Biochemist: The target is a LytR/AlgR family response regulator transcription factor from Runella, possibly just one domain of it, and the binder is a nanobody.

Target sequence: METNLPSLKPQKLVEKTVTEEIVHIEGDGNYSRVVMLNGRFAVVTQNIQLLHQNLPPQFIRIHKSYVINVQYLAKILARQKMLLLTNGMRLPIARRRYTEVKNIFKNYQKSA

Starting nanobody: EVQLVESGGGLVQPGGSLRLSCAASGFTGGFYYMSWVRQAPGKGLEWVSYIFVYNGTTNYADSVKGRFTISRDNSKNTLYLQMNSLRAEDTASYYCARETFVRGGPDVWGQGTLVTVSS

Structure prediction before any mutation:
């Protein structure tokens, strides 16, 4: 059975050509899954908190388990306290982060 | 219409200081980078520093760390570069630029301001 891409070094995640392809990041204990355009993912041997600290400012922590690239945020689903990404994924927004995430999205839309 | 206009360049002795200004007009929101980029005579472009306008996060090229400080006055919509401990190799035309995190590099450039560091 084939697996996805091999482990990606954390230093690669700050290169602009790599960051443009990252849609969101999903934490899983000691590892993070970096989900790319077209549905591919890479595994990084770093928890999501540490990984987020080293990412460019367009990457927003929305939940204990999720970081998103705001470039791919399509919509805030207010009733569900979720967001919709351009790749069709729906991810929960932590209750305490909801207002912040909403304000970030509003500001991003104004920055076009 | 968006515009960037730099000022503050001039002649300064080694070890001296200058502050560059970049007046920005026509920009909305803050989810973008404002950057300083320089070009030494006969050389290519060298990125110097950025500030992410939304949250004030800054970064610097290694060649200027500890000597240069980028800042922004939100009320005046003006970007600054404080340059201390200037060296001959800092001689360049300095451009301010706006960059988003999508492909294509900076989308708005100023005209540049010349800094000459010479005895």
């Amino acid at each position: 059975m084939e697996t996805n891409l091999p482990s990606l070094k954390p230093q690669k995640l700050v290169e602009k050509t790599v960051t443009e392809e990252i849609v969101h990041i999903e934490g899983d204990g000691n590892y993070s899954r970096v989900v790319m355009l077209n549905g591919r993912f890479a595994v990084v041997t770093q928890n999501i908190q540490l990984l987020h600290q080293n990412l460019p400012p367009q990457f927003i922590r929305i939940h204990k388990s999720y970081v998103i690239n705001v470039q791919y945020l399509a919509k805030i689903l207010a009733r569900q306290k979720m967001l919709l990404l351009t790749n069709g994924m729906r991810l929960p927004i932590a209750r305490r982060r909801y207002t912040e995430v909403k304000n970030i999205f509003k500001n991003y839309q104004k920055s076009a | 219409e968006v515009q960037l206009v730099e000022s503050g360049g001039g002649l300064v002795q080694p070890g001296g200081s200058l502050r560059l200004s970049c007046a920005a007009s026509g920009f909305t929101g803050g989810f973008y980078y404002m950057s300083w980029v320089r070009q030494a005579p006969g050389k290519g472009l060298e990125w110097v520093s950025y500030i992410f306008v939304y949250n004030g996060t800054t970064n610097y090229a290694d060649s200027v760390k500890g000597r240069f400080t980028i800042s922004r006055d939100n009320s005046k919509n003006t970007l600054y570069l404080q340059m201390n401990s200037l060296r001959a190799e800092d001689t360049a035309s300095y451009y301010c630029a706006r960059e988003t995190f999508v492909r294509g590099g900076p989308d708005v450039w100023g005209q540049g301001t010349l800094v000459t560091v010479s005895s």

Where is the site?

Structural biologist: It spans target loops and helices. With each chain numbered sequentially, not by an antibody scheme, binder Phe31 in CDR1 lies against the target's Gln58, Val70, Ile104 and Tyr108. Binder Tyr33 and Phe52 rest on target Pro57, while Glu99 and Arg103 in CDR3 form salt bridges with target Lys16 and Glu20. These structures, like every gain or loss in binding, come from computation rather than measurement.

Biochemist: Does V102R give stronger predicted binding than the starting design?

Structural biologist: Yes, far stronger binding is predicted, and this becomes the working design. In CDR3, Val102 only grazes target Lys16, Glu20 and Gln71. Arginine packs against target Tyr108 and Ala112 and hydrogen-bonds to the Tyr108 backbone, so its reach and polar tip probably help. Binder Phe31 also gains contact with target Ile60.

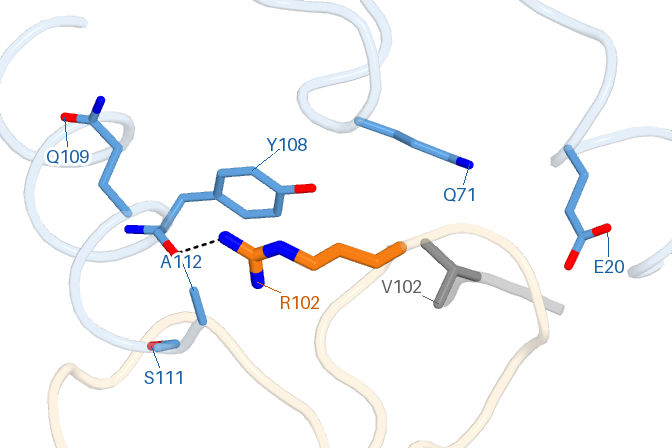
V102R, with the old side chain gray, the new one orange, and target residues including Tyr108 and Ala112 blue. Throughout, dashed lines are the polar contacts of just the one model drawn; the text follows the consensus of the predictions, so the two can differ.

Biochemist: If G29L+R102E+R103Y were the only difference from the working design, would binding stay the same?

Structural biologist: No, it is predicted to fall sharply. The mutant has no reliable pose, so its contacts are unknown. Glutamate cannot donate binder Arg102's hydrogen bond, and leucine may strain CDR1 at Gly29, but the effects cannot be separated.

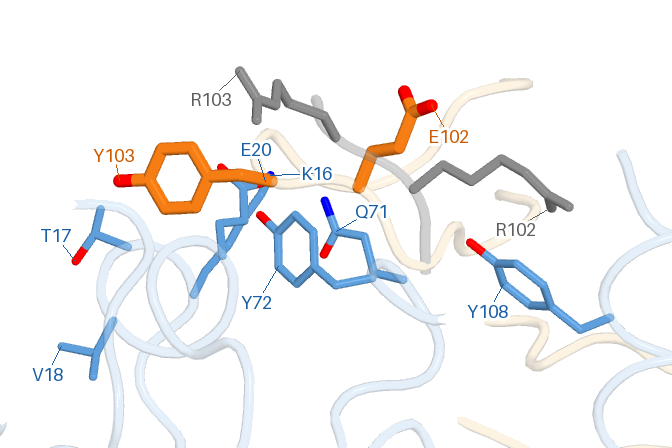
R102E and R103Y laid onto the earlier pose, near target Glu20, Gln71 and Tyr108.

Biochemist: Is G30D+E99R+R102P worth pursuing?

Structural biologist: No, it is expected to bind much worse, and its placement is uncertain. Binder Glu99 has no steady contact to lose, but Gly30 hydrogen-bonds through its backbone to target Ser111. Aspartate might disturb that, while proline removes the arginine that reaches target Tyr108.

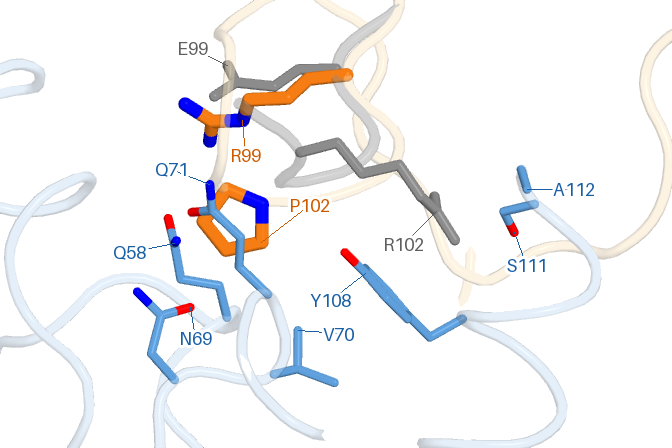
R102P and E99R laid onto the earlier pose, with target Gln58, Gln71 and Tyr108.

Biochemist: What does F52W+F101I+R102V do to affinity?

Structural biologist: It greatly reduces predicted affinity, leaving no trustworthy pose. Restoring valine undoes the earlier gain. Binder Phe52 and Phe101 both lie against target Pro57, so enlarging one ring and removing the other may add to the cost.

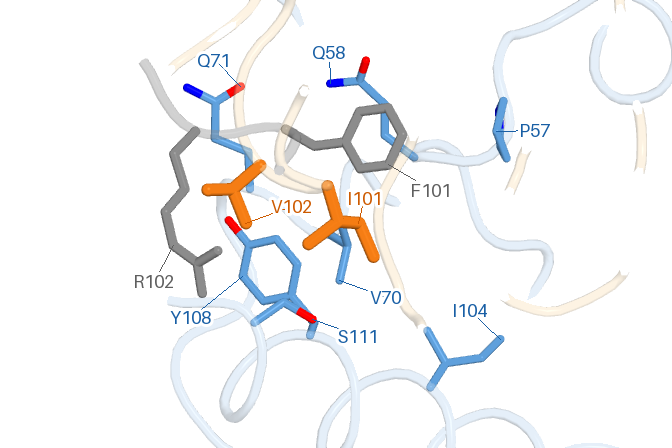
F101I and R102V laid onto the earlier pose, with target Pro57, Gln58 and Tyr108.

Biochemist: Is F31W+E99Y+P106Y likely to reinforce the interaction?

Structural biologist: Yes, the modelled interaction is stronger, and all three changes are carried forward. The pose shifts, with binder Trp31 covering much the same largely hydrophobic patch as phenylalanine, perhaps more fully. Binder Tyr99 hydrogen-bonds to target Glu20, which glutamate would tend to repel, while binder Tyr106 has no steady contact here. No change can be credited alone.

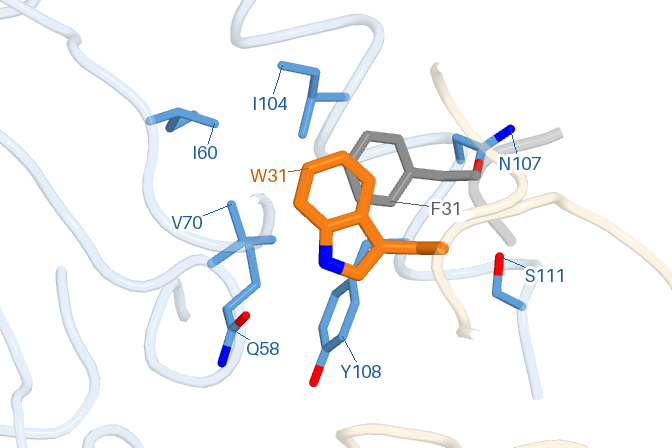
F31W among target Gln58, Ile60, Val70, Ile104 and Tyr108.

Biochemist: Does T28Q+T57W+F101N bring stronger binding?

Structural biologist: No, predicted binding weakens. Binder Gln28 loses threonine's hydrogen bond to the target Lys110 backbone. Binder Asn101 keeps phenylalanine's contact with target Gln58 but not Gln71. Either loss could matter, whereas binder Trp57 meets target Pro57 as threonine does.

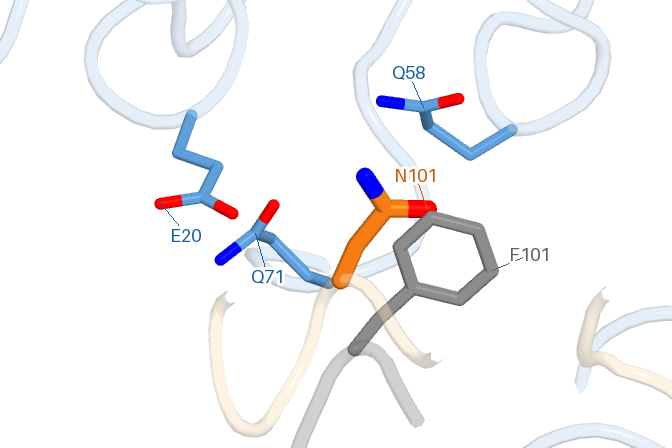
F101N beside target Glu20, Gln58 and Gln71.

Biochemist: With Y32F+R98M as the only difference, would binding remain the same?

Structural biologist: No, it is predicted to increase, making this the working design. Binder Phe32, like tyrosine, only skims the target, and Met98 gives up arginine's hydrogen bond to target Ala112. The benefit may be indirect: as the pose shifts, binder Thr28 gains a backbone hydrogen bond with Ala112, and binder Trp47 and Tyr50 settle against target Pro10 and Pro57, respectively.

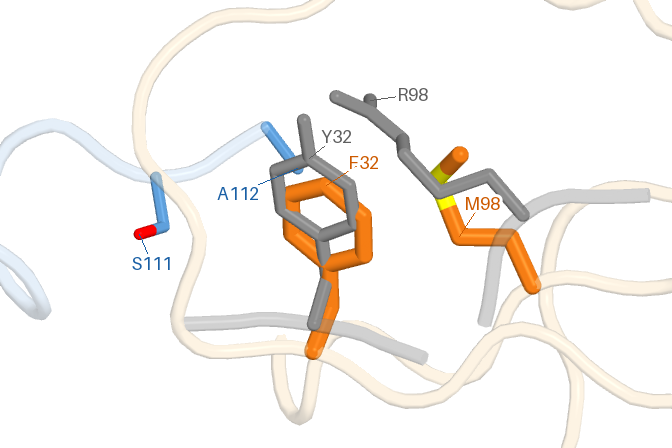
Y32F and R98M near target Ser111 and Ala112.

Biochemist: Is W31D+Y50V a mutant worth following up?

Structural biologist: No, computed binding is far worse, with no dependable pose. Aspartate puts a charge where binder Trp31 meets hydrophobic side chains, and valine is probably too short to replace binder Tyr50 against target Pro10, Leu13 and Pro57.

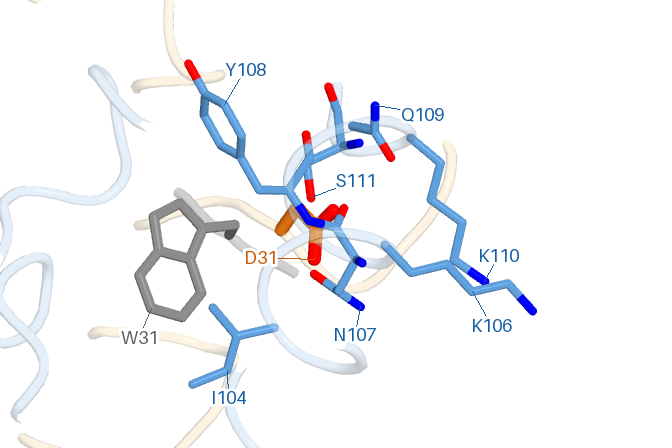
W31D laid onto the earlier pose, with target Ile104, Asn107 and Tyr108.

Biochemist: How does G29Q affect affinity?

Structural biologist: Predicted affinity drops steeply. Neither residue makes much target contact, but the pose shifts and CDR1 loses hydrogen bonds, from Thr28 to target Lys110 and Ala112, and from Gly30 to target Asn107. Glycine probably permits a loop shape that positions its neighbours.

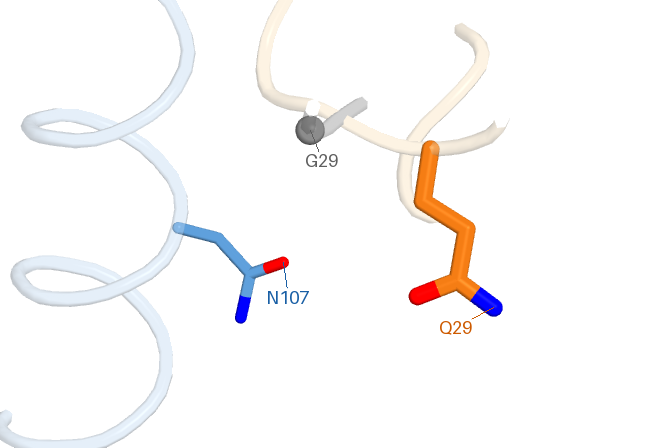
G29Q near target Asn107, with the old binder laid onto the new pose.

Biochemist: Is W31F+T100M likely to strengthen the interaction?

Structural biologist: No, it is expected to undermine it badly. In a shifted pose, binder Phe31 lacks tryptophan's contact with target Ile60, and binder Met100 loses threonine's packing against target Ala112. Phenylalanine reaches Ile60 in an earlier design, so the smaller ring may be only part of the cause.

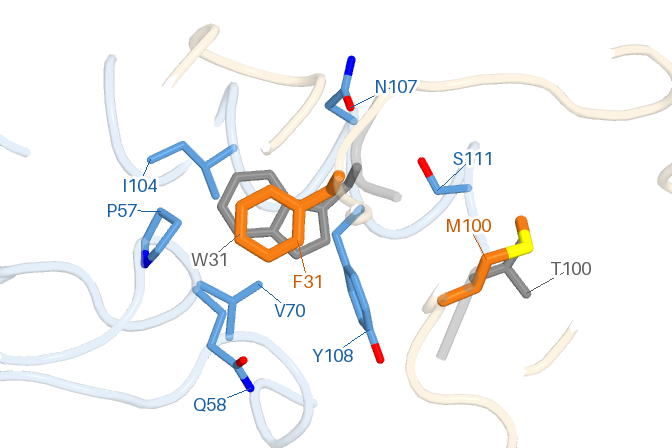
W31F and T100M with target Val70, Ile104, Tyr108 and Ser111.

Biochemist: Does G104N produce stronger binding?

Structural biologist: No, predicted binding about matches the working design, which stays as it is. Gly104 in CDR3 just brushes target Glu20, and asparagine only brushes target Asn4 and Glu20, adding no firm contact.

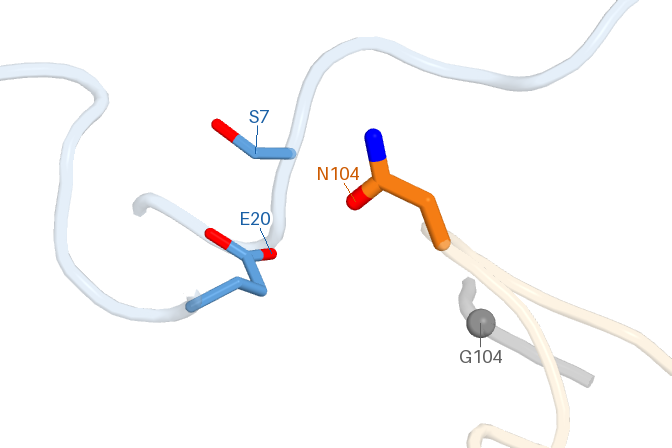
G104N near target Ser7 and Glu20.

Biochemist: If M98R+G104N were the only difference, would binding hold steady?

Structural biologist: Yes, it is predicted to stay about level, so neither change is kept. Binder Arg98 regains its hydrogen bond to target Ala112, and binder Asn104 now packs against target Glu20 and hydrogen-bonds to Gln71. Losses seem to offset this: binder Thr28 and Thr100 let go of Ala112, and Tyr99 loses its hydrogen bond to Glu20.

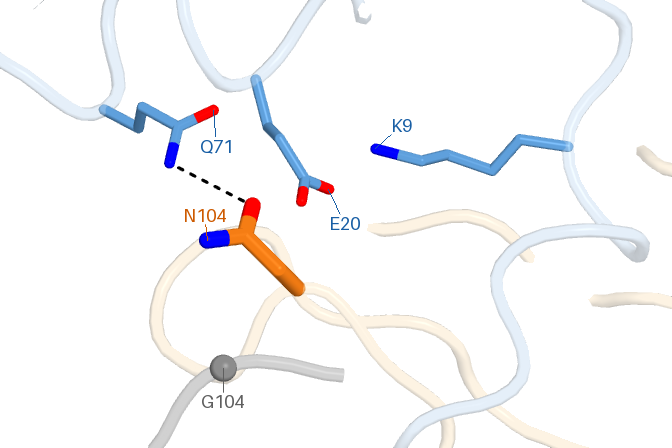
G104N with target Lys9, Glu20 and Gln71.

Biochemist: Is Y50H+N55S+Y106L worth taking further?

Structural biologist: No, it is modelled as binding far worse, in a different pose. Binder His50 meets target Thr17 instead of Pro10, Leu13 and Pro57, and binder residue 55 remains peripheral. Binder Tyr106 lies on target Leu13 and Val14 in the working design; leucine keeps Val14 and adds a backbone hydrogen bond to target Gln11. The tyrosines may help hold the orientation.

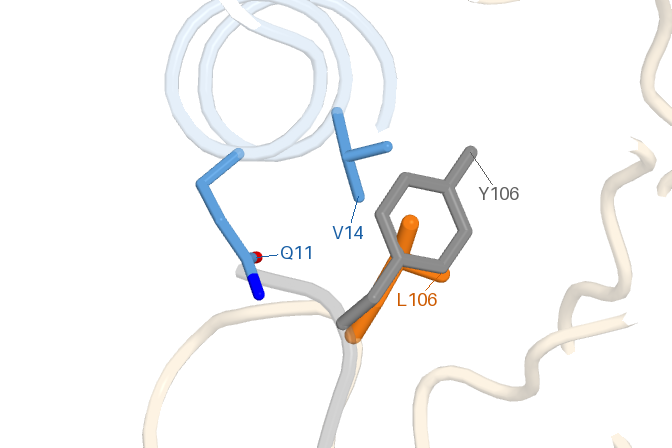
Y106L near target Gln11 and Val14, with the old binder laid onto the new pose.

Biochemist: What does M98R alone do to affinity?

Structural biologist: It lowers predicted affinity. Arginine again bonds to the target Ala112 backbone, but the pose shifts. Despite gains elsewhere, binder Thr28 and Thr100 lose Ala112, and binder Tyr50 loses target Pro57. The new bond apparently costs more than it brings, which suggests that Asn104 compensates in the previous mutant.

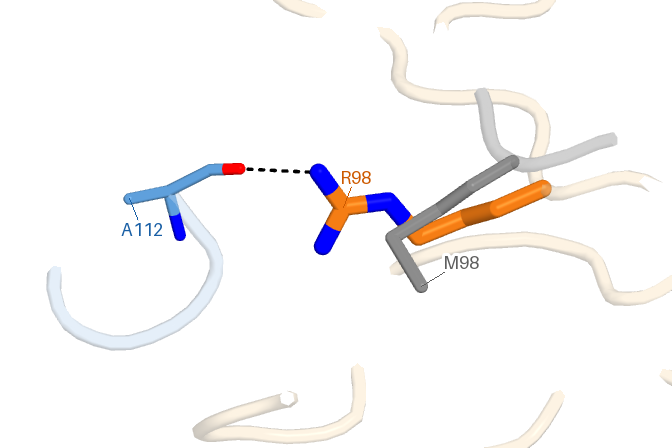
M98R beside target Ala112.

Biochemist: Is W31M likely to reinforce the interaction?

Structural biologist: No, a large loss is predicted, and no convincing pose emerges. Methionine is hydrophobic too, so that property alone seems insufficient. Binder Trp31's broad, rigid ring probably spans target Ile60, Val70, Ile104 and Tyr108 as a slim, flexible chain cannot.

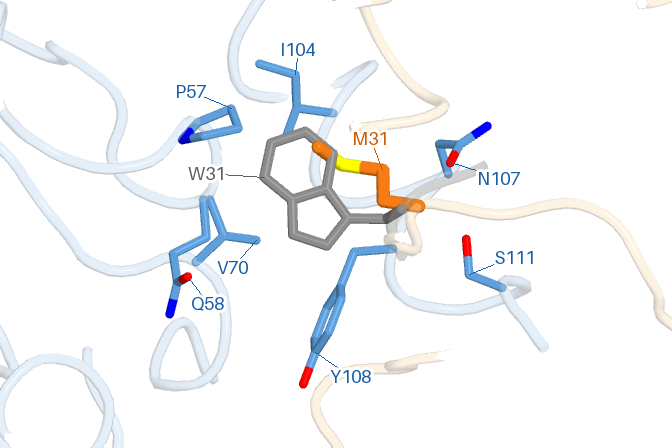
W31M laid onto the earlier pose, with target Val70, Ile104 and Tyr108.

Biochemist: Does Y33T+Y106L make binding stronger?

Structural biologist: No, computed binding is much weaker, and the pose is unresolved. Binder Tyr33 packs against target Leu13 and Pro57 and hydrogen-bonds to Gln58, while binder Tyr106 covers target Leu13 and Val14. The smaller replacements probably cannot reach across those surfaces.

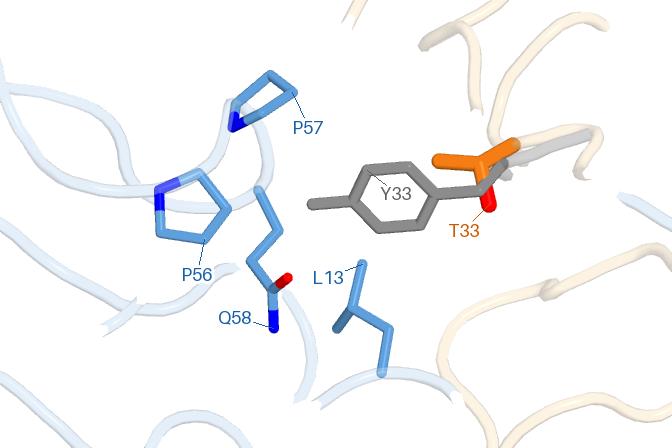
Y33T laid onto the earlier pose, with target Leu13, Pro57 and Gln58.

Biochemist: Would binding stay the same with only F27L+Y33D+Y106F?

Structural biologist: No, it is expected to fall greatly, again without a reliable pose. Binder Phe27 hardly meets the target, and Phe106 retains a ring. That makes Asp33, a charge facing target Leu13 and Pro57, the likeliest cause, though it is not tested alone.

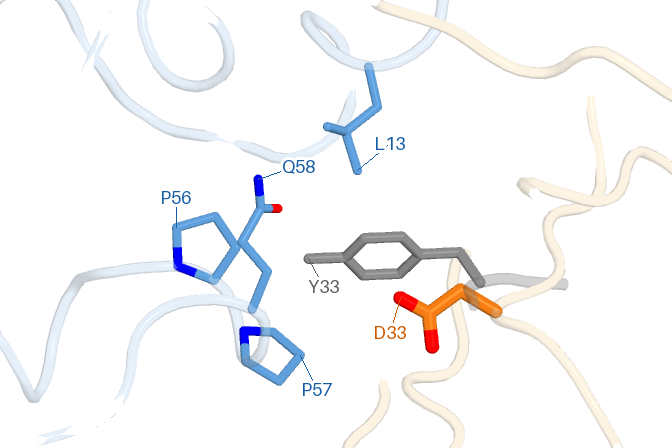
Y33D laid onto the earlier pose, with target Leu13, Pro57 and Gln58.

Biochemist: Is Y54H+N55L worth pursuing?

Structural biologist: No, predicted binding is far worse, and the mutant cannot be placed with confidence. In CDR2, Tyr54 rests against target Ile104 and Asn107, which the smaller histidine may cover poorly. Binder Asn55 scarcely reaches target Pro57, although leucine there could alter the loop.

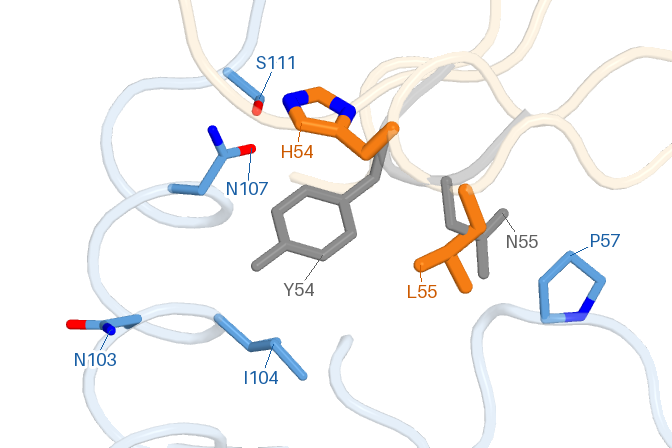
Y54H and N55L laid onto the earlier pose, with target Pro57, Ile104 and Asn107.

Biochemist: Which design comes out best overall?

Structural biologist: The one carrying F31W+Y32F+R98M+E99Y+V102R+P106Y. It is predicted to bind far better than the start, with a confidently modelled interface.

Final sequence: EVQLVESGGGLVQPGGSLRLSCAASGFTGGWFYMSWVRQAPGKGLEWVSYIFVYNGTTNYADSVKGRFTISRDNSKNTLYLQMNSLRAEDTASYYCAMYTFRRGGYDVWGQGTLVTVSS

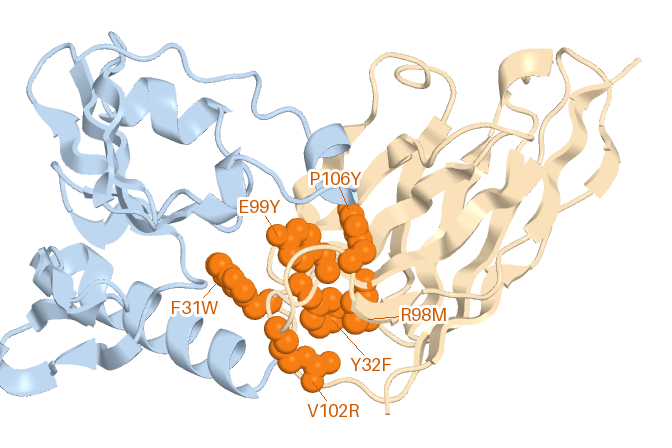
The whole final complex, with the target pale blue, the binder pale orange, and side chains that differ from the start as orange spheres.

Biochemist: So what does this target want from a binder?

Structural biologist: The predictions favor broad aromatic packing edged by hydrogen bonds. Binder position 31 needs a large ring, tryptophan in the best design, against target Ile60, Val70, Ile104 and Tyr108, with binder Tyr54 alongside. Binder Tyr33, Tyr50, Phe52 and Phe101 surround target Pro57 and Gln58. Binder Trp47 and Tyr106 cover the target helix from Pro10 to Val14, and binder Tyr99 hydrogen-bonds to target Glu20.

They also favor keeping the binder's Thr28, Gly29 and Gly30 for hydrogen bonding to the target's C-terminal stretch, and methionine over arginine at binder position 98. Arginine is preferred at 102, though its early contacts do not persist in the final pose. Avoid shrinking or charging the aromatic anchors, adding bulk at the CDR1 glycines, or gaining a hydrogen bond at the expense of the contacts around it.